Substitutions in a nanobody against a Micromonospora nucleoid-associated protein

The target is a nucleoid-associated protein from Micromonospora, or possibly one domain of it: MEPAIEDLLAQVHEQQQRIEEIQRSVATMELTGYAGNGDVTVKLKGDGRFTEVTIDPQVLRRYDADTLGQLVLEAVNDGLAKLAAANEARYAPLLGEAQQ

The starting nanobody, numbered sequentially rather than by an antibody scheme, is: QVQLVESGGGLVQPGGSLRLSCAASGSSSSLENVGWYRQAPGKQRELVAHILGDVPPVYADSVKGRFTISRDNAKNTVYLQMNSLKPEDTAVYYCNERRIEYDPKLGRPVVISNSWGQGTQVTVSS

Structure prediction before any mutation:
Amino acid sequence: MEPAIEDLLAQVHEQQQRIEEIQRSVATMELTGYAGNGDVTVKLKGDGRFTEVTIDPQVLRRYDADTLGQLVLEAVNDGLAKLAAANEARYAPLLGEAQQ
Amino acid sequence: QVQLVESGGGLVQPGGSLRLSCAASGSSSSLENVGWYRQAPGKQRELVAHILGDVPPVYADSVKGRFTISRDNAKNTVYLQMNSLKPEDTAVYYCNERRIEYDPKLGRPVVISNSWGQGTQVTVSS
């Protein structure tokens, strides 16, 4: 194999290792999404798996099912937005500069 | 609309410390997703430190152990404590706030706001 091809393969492997390190760092994060000043919260891992939903017991007395459903959606969407922000921050140096 | 104002830059000797502040104004601003970036002459802007809600902060390798990012929600301010400063830390430091929301029409998160401060000069020189 020519030396130039070996150098290219080494660069590809190095970049793969950097990507894998970032993926592991992100996947082990724990993120929390909130709705209603903490009336409903959700937890998710950096790999996108939701692991917990917490509903304040007073919320069950105060809101009907439709409103509770909307609070859960808000918490889930807040968690997904935080995951997107974490990924953006972690991958931005690897993928080049931010928009500026 | 969020307006960001950096302060706390200046001239300092190697080994010294500075604390940068990023204060937000605007009726609805909560500094949830904030990064400190720096740009030295002739170089690209690089991420220095990033804070996102309760997630542990992220730091560039070159500043780990020396810089600490923190947030004071009561003052709506994000700080960058810079210790053990080196000449290579000389740069204009910028604070950036991004807002990302889930868009149900697109079925994915989208950036709805991306705000930058004016920058504050940090010079580390003997």
């Amino acid at each position: 194999m020519e030396p130039a091809i070996e150098d290219l393969l080494a660069q590809v492997h190095e970049q793969q290792q950097r990507i894998e390190e970032i993926q592991r760092s992100v996947a082990t994060m724990e993120l929390t999404g909130y709705a209603g000043n903490g009336d409903v919260t959700v937890k998710l891992k950096g790999d996108g798996r939701f692991t917990e939903v917490t509903i304040d017991p007073q919320v069950l007395r105060r809101y009907d099912a439709d409103t509770l459903g909307q609070l859960v959606l808000e918490a889930v969407n807040d968690g997904l937005a935080k995951l997107a922000a974490a990924n953006e921050a972690r991958y931005a140096p690897l993928l080049g500069e931010a928009q500026q | 609309q969020v307006q960001l104002v950096e302060s706390g830059g200046g001239l300092v000797q190697p080994g010294g410390s500075l604390r940068l502040s990023c204060a937000a104004s605007g009726s609805s601003s909560s500094l949830e997703n904030v990064g400190w970036y720096r740009q030295a002459p002739g170089k690209q802007r690089e991420l220095v430190a990033h804070i996102l809600g309760d997630v542990p902060p992220v730091y560039a390798d070159s500043v780990k152990g020396r810089f600490t990012i923190s947030r004071d929600n009561a003052k709506n301010t994000v700080y960058l404590q810079m210790n053990s400063l080196k000449p290579e830390d000389t740069a204009v430091y910028y604070c950036n706030e991004r807002r990302i929301e889930y868009d149900p029409k697109l079925g994915r998160p989208v950036v709805i706001s991306n705000s930058w401060g004016q920058g504050t000069q940090v010079t580390v020189s003997s």

All structures and binding outcomes here are computational predictions, and none has been measured.

What do V58Y and V111K do to the starting design? The nanobody's Val58, in CDR2, rests against target Arg90, while Val111 in CDR3 has no consistent contact. Result: the mutant scores below the start. It cannot be placed reliably on the target, so either the larger ring or the added charge could be responsible.

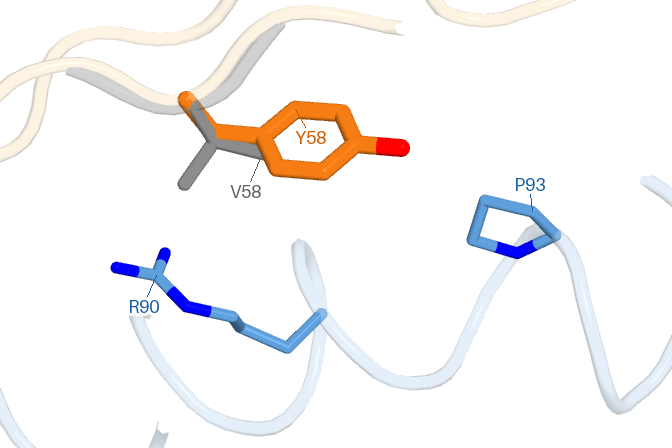
V58Y, overlaid on the earlier pose near target Arg90 and Pro93, with the old side chain gray, the new one orange and target residues blue. In every panel, a dashed line is a polar contact in that particular model; the text goes by what most predictions agree on, which may be fewer bonds.

How do Y102N and P109S fare in CDR3? Tyr102 lies against target Asn77 and Leu80, and Pro109 against Ala84, all on one helix. Result: the pair is predicted to be deleterious. No dependable binding mode emerges. Replacing both rings with small polar side chains probably leaves the helix less well covered.

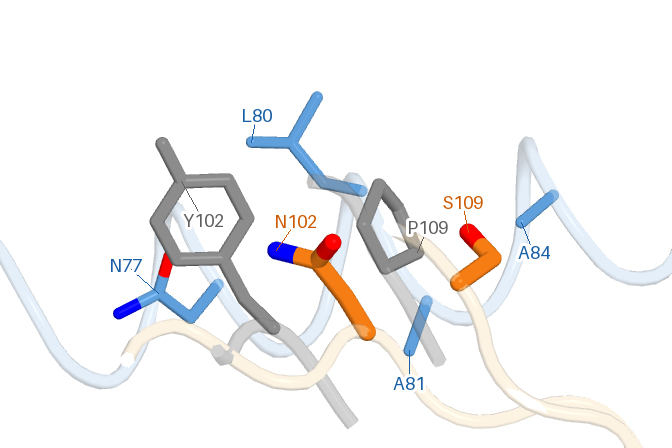
Y102N and P109S with target Asn77, Leu80, Ala81 and Ala84.

What about L52A and V55I in CDR2? Leu52 covers target Lys82, Ala85 and Ala86, and Val55 meets Met29 and Leu31. Result: this is expected to hurt. The mutant's position is uncertain, but alanine may give up useful hydrophobic contact, and isoleucine may crowd its neighbors.

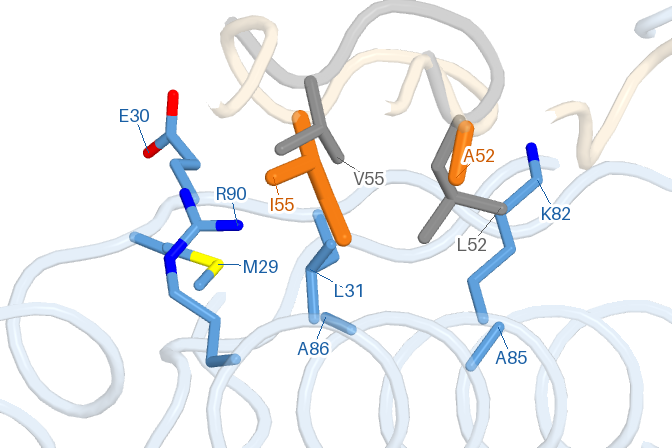
L52A and V55I, overlaid on the earlier pose, with target Met29, Leu31, Lys82, Ala85 and Ala86.

What happens when V58Y is paired with I112V? Val58 touches target Arg90, and Ile112 in CDR3 makes no lasting contact. Result: the mutant scores above the start and becomes the best design so far, carrying both substitutions forward. Tyr58 lies against Arg90, and Val112 still has no regular partner. An aromatic ring offers arginine a broad surface, which may explain the gain. It also suggests that V111K was the liability in the first mutant, though neither pair isolates the tyrosine.

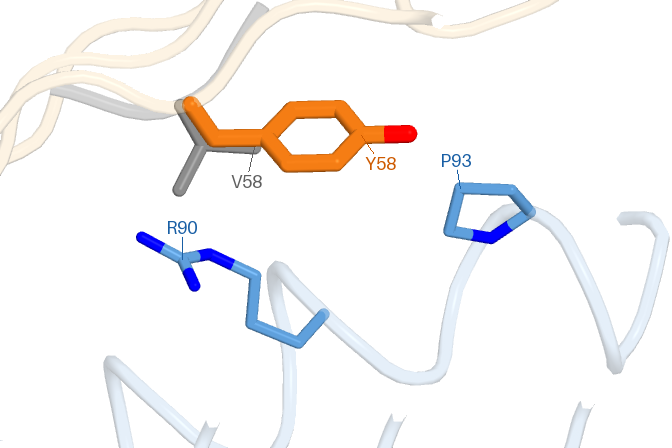
V58Y with target Arg90 and Pro93.

How does the design respond to P56E and P109E? In CDR2, the backbone of Pro56 hydrogen-bonds to target Arg90, while Pro109 sits on Ala81 and Ala84. Result: the change is computed to be strongly unfavorable, and the complex is left unresolved. Losing the prolines may loosen both loops, and the target's alanines offer nothing to compensate a charge.

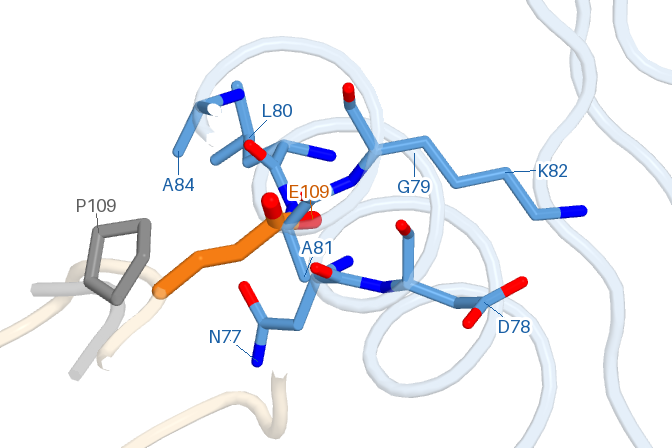
P109E, overlaid on the earlier pose, with target Asp78, Ala81 and Ala84.

What is the effect of V55M and P57Q? Val55 contacts target Met29 and Leu31, and its CDR2 neighbor Pro57 only grazes Arg90. Result: the mutant scores below the best design so far, with no trustworthy placement. This is another setback involving a larger residue at 55, although removing the proline could also disturb the loop.

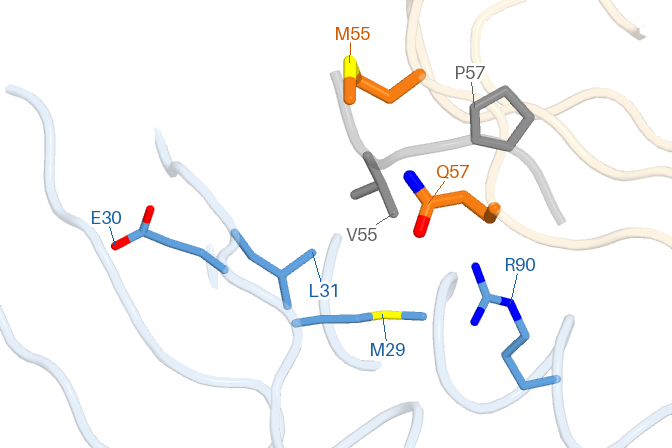
V55M and P57Q, overlaid on the earlier pose, with target Met29, Leu31 and Arg90.

What do H50I and R98Y bring? His50 in CDR2 leans on target Ala89, and Arg98 in CDR3 forms a salt bridge with Glu88 on the same helix. Result: the pair is predicted to be highly deleterious. The nanobody finds no clear position. Tyrosine cannot supply the positive charge that complements Glu88, which is a likely cause, though the lost histidine may matter too.

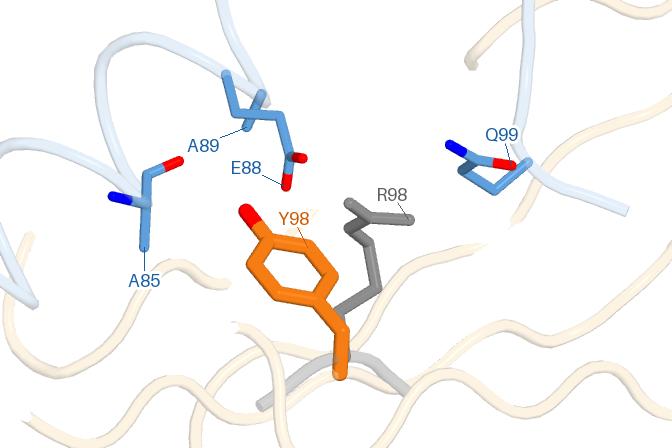
R98Y, overlaid on the earlier pose, with target Ala85, Glu88 and Ala89.

How do V55A and R98K compare? Val55 sits against target Met29 and Leu31, and Arg98 pairs with Glu88. Result: they are expected to help, and both join the best design so far. Lys98 keeps the salt bridge, Ala55 just brushes target residues 29 to 31, and the nanobody's His50 gains a hydrogen bond to Arg90. Smaller side chains may let the loops settle better while preserving the charge pair, but the credit cannot be divided.

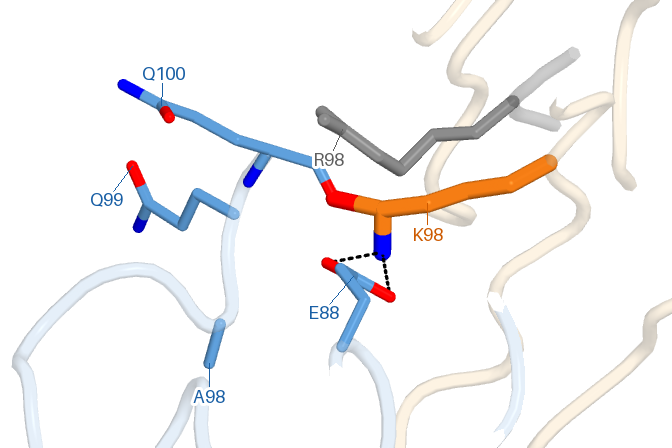
R98K with target Glu88, Ala98, Gln99 and Gln100.

What follows from N33D and P56G? Asn33 in CDR1 lightly touches target Ala85, and Pro56 now has no persistent contact. Result: the mutant scores far below the best design so far and has no reliable pose. Such sparse contacts explain little. A charge beside Ala85 or a more flexible CDR2 could be the cost.

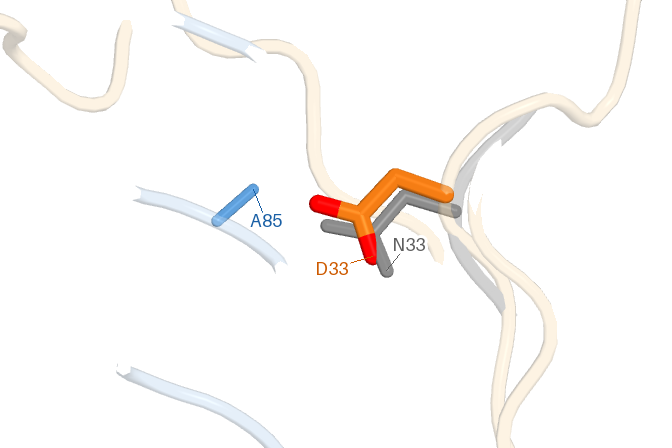
N33D with target Ala85.

And N33T with Y102Q? Asn33 skims target Ala85, while Tyr102 rests on Asn77. Result: this is computed to be very unfavorable. With the binding mode undefined, one can only infer that flexible glutamine replaces a flat ring poorly, or that Asn33 helps shape CDR1.

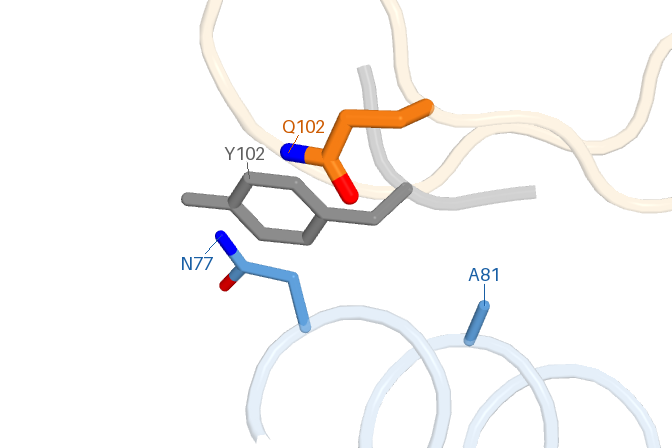
Y102Q with target Asn77 and Ala81.

What if Y58V and K98R restore two starting residues? Tyr58 now contacts both Ser25 and Arg90 of the target, and Lys98 bridges to Glu88. Result: the reversal is expected to hurt badly, and the complex is no longer predicted with confidence. Ala55 and Val112 therefore seem insufficient on their own, pointing to Tyr58, Lys98 or both as contributors to the earlier gains.

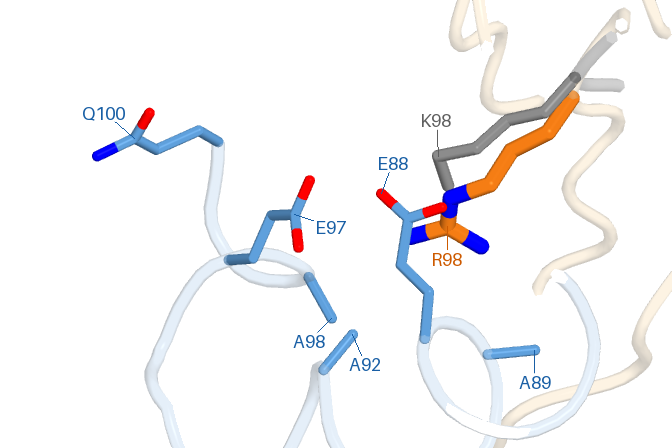
K98R with target Glu88, Ala89, Ala92 and Glu97.

Where do N96Y and Y102L lead? Asn96 in CDR3 has no stable target contact, and Tyr102 touches target Asn77. Result: the mutant scores well below the best design so far. Its placement is unclear. Leucine lacks both a flat face and a polar group to offer Asn77, while a bulky residue at 96 might distort the base of the loop.

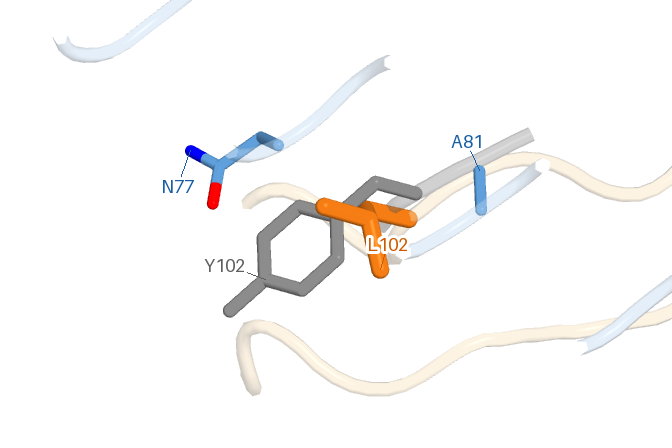
Y102L with target Asn77 and Ala81.

How about Y102M with N114I? Tyr102 meets target Asn77, and Asn114, late in CDR3, glances off the target's terminal Gln100. Result: the pair is predicted to be strongly deleterious, leaving no convincing arrangement of the two chains. As with leucine, hydrophobic bulk alone may be inadequate at 102, though the effect of N114I is unknown.

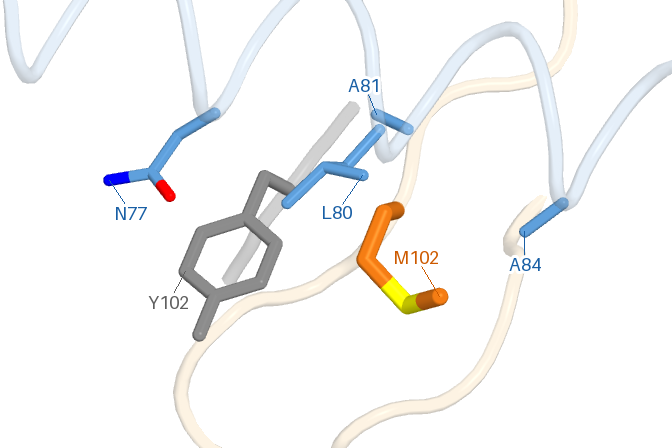
Y102M with target Asn77, Leu80, Ala81 and Ala84.

What do I100P and P109S do? The nanobody's Ile100 lies across target Ala84, Ala85 and Glu88, with Pro109 alongside on Ala81 and Ala84. Result: a large loss is computed, and the pose becomes uncertain. Small alanines leave a flat nonpolar patch on this helix, and both substitutions probably cover it less well. Proline at 100 may also bend the CDR3 backbone.

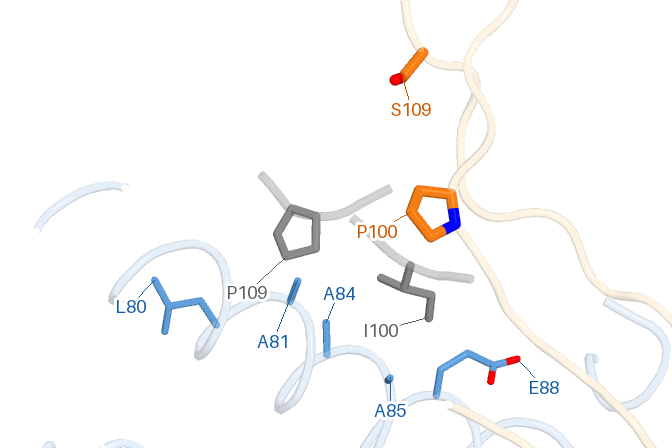
I100P and P109S, overlaid on the earlier pose, with target Ala81, Ala84, Ala85 and Glu88.

How are Y58E and K98N received? Tyr58 spans target Ser25 and Arg90, and Lys98 is paired with Glu88. Result: they are expected to hurt considerably. No firm binding mode is found. Glutamate could in principle pair with Arg90, but any such benefit appears outweighed by losing the ring, the Glu88 salt bridge or both.

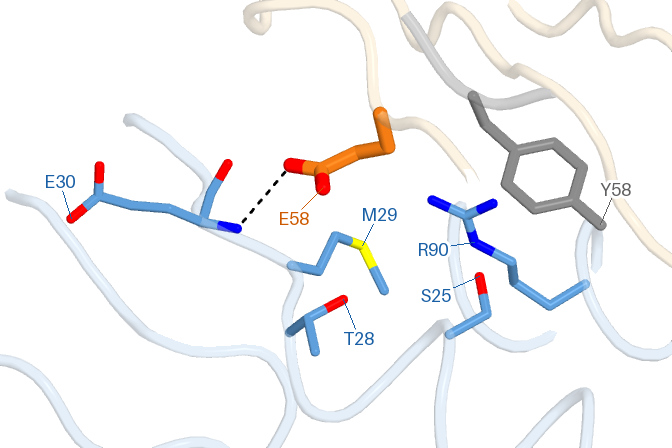
Y58E with target Ser25, Met29, Glu30 and Arg90.

What comes of K98R and Y102E? Lys98 holds the salt bridge to target Glu88, and Tyr102 lies against Asn77. Result: the mutant scores far below the best design so far. Arg98 keeps the bridge, Glu102 touches and hydrogen-bonds to Asn77, and the nanobody's Leu52 gains contact with Lys82. However, His50 loses its hydrogen bond to Arg90, and Ile100 slips off Ala84. That His50 bond appeared in the mutant that introduced Lys98, hinting that arginine seats the nanobody differently, though Glu102 may share the blame.

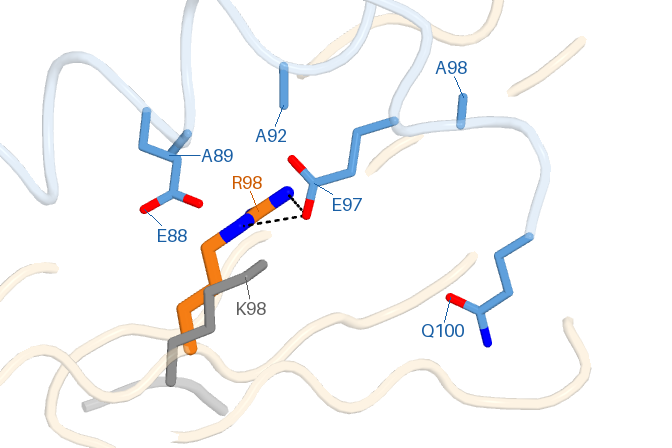
K98R with target Glu88, Ala89, Ala92 and Glu97.

What is the outcome of L52M and A55F? Leu52 rests on target Ala85 and Ala86, and Ala55 makes only light contact with Met29, Glu30 and Leu31. Result: the pair is computed to be highly unfavorable and cannot be positioned with confidence. Every mutant with a residue larger than valine at 55 has lost ground, suggesting limited room there. Methionine may also fit the alanines less snugly than leucine.

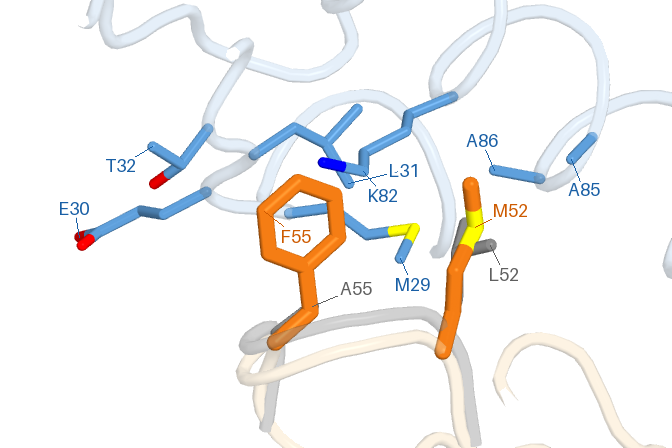
L52M and A55F, overlaid on the earlier pose, with target Met29, Glu30, Leu31, Ala85 and Ala86.

What happens with Y58V and Y102F? Tyr58 touches target Ser25 and Arg90, and Tyr102 touches Asn77. Result: the change is predicted to be markedly deleterious, with no dependable pose. Phenylalanine removes only a hydroxyl, so the lost ring at 58 is a natural suspect, especially as the earlier mutant with Y58V also fell sharply. A polar group at 102 may count as well.

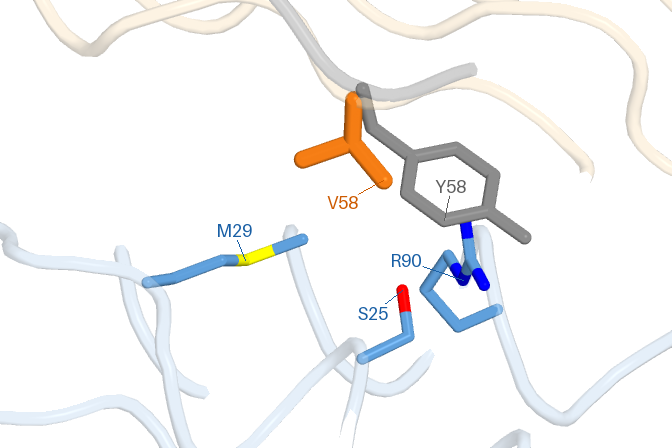
Y58V with target Ser25, Met29 and Arg90.

How do E101I and Y102H perform? Glu101 in CDR3 has only fleeting contact with target Ala81, and Tyr102 rests on Asn77. Result: the mutant scores above the best design so far, and both substitutions are kept. His102 lies against Asn77 and hydrogen-bonds to it, Ile101 remains marginal to Ala81, and the nanobody's Leu52 picks up Lys82. Histidine may suit this site by combining a flat ring with polar atoms, since Glu102 also made a hydrogen bond in a mutant that fared poorly. Removing the charge at 101 could contribute too.

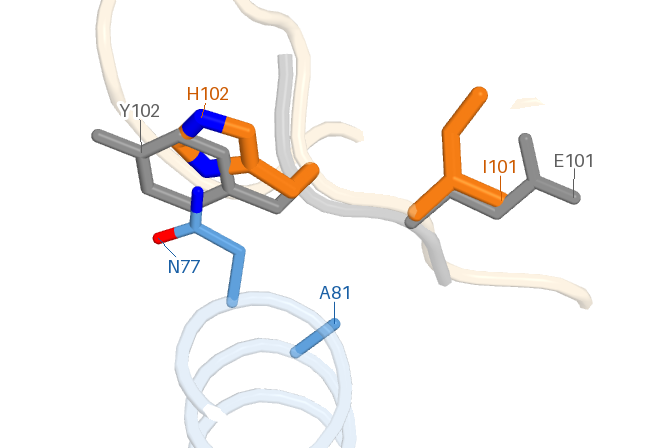
E101I and Y102H with target Asn77 and Ala81.

This mutant is the best overall. It carries V55A, V58Y, R98K, E101I, Y102H and I112V and scores far above the start, although its predicted interface is only moderately confident.

Its sequence is: QVQLVESGGGLVQPGGSLRLSCAASGSSSSLENVGWYRQAPGKQRELVAHILGDAPPYYADSVKGRFTISRDNAKNTVYLQMNSLKPEDTAVYYCNEKRIIHDPKLGRPVVVSNSWGQGTQVTVSS

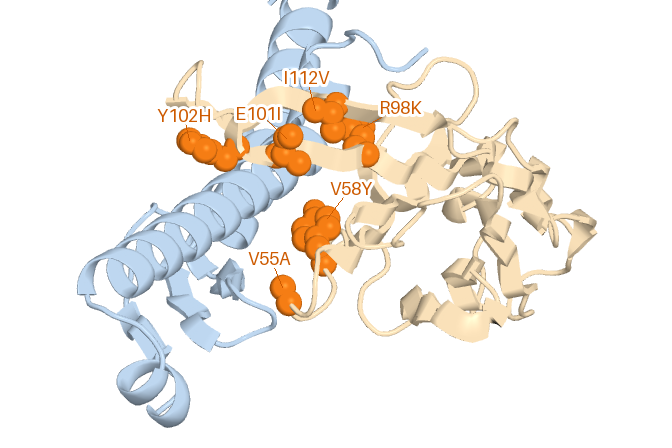
The final complex, with the target pale blue, the nanobody pale orange and side chains that differ from the start as orange spheres.

The predictions favor a binder that follows the target's helical face from Asn77 to Arg90. Its alanines appear to want nonpolar cover, supplied by the nanobody's Leu52 on Ala85 and Ala86, Ile100 on Ala85, and Pro109 on Ala81 and Ala84, with His50 against Ala89. Target Glu88 favors a positive partner at 98, with lysine apparently preferred. Arg90 and Ser25 favor an aromatic ring at 58, and Asn77 a polar ring at 102. Position 55, beside target Met29 and Leu31, seems best kept small.

Other nanobody residues support the modelled interface but were never varied. Asp54 hydrogen-bonds to target Tyr34. In the framework, Tyr37 hydrogen-bonds to the backbone of Ala89, Gln44 hydrogen-bonds to Arg18, Leu47 rests on Ala89 and Arg90, and Asp61 forms a salt bridge with Arg24 despite lying near the like-charged Glu21.

The predictions argue against bulk at 55, losing the charge at 98 or the ring at 58, nonaromatic or purely hydrophobic residues at 102, and replacing Leu52 or the prolines at 56, 57 and 109. Because every mutant changed two positions, each of these preferences remains an inference.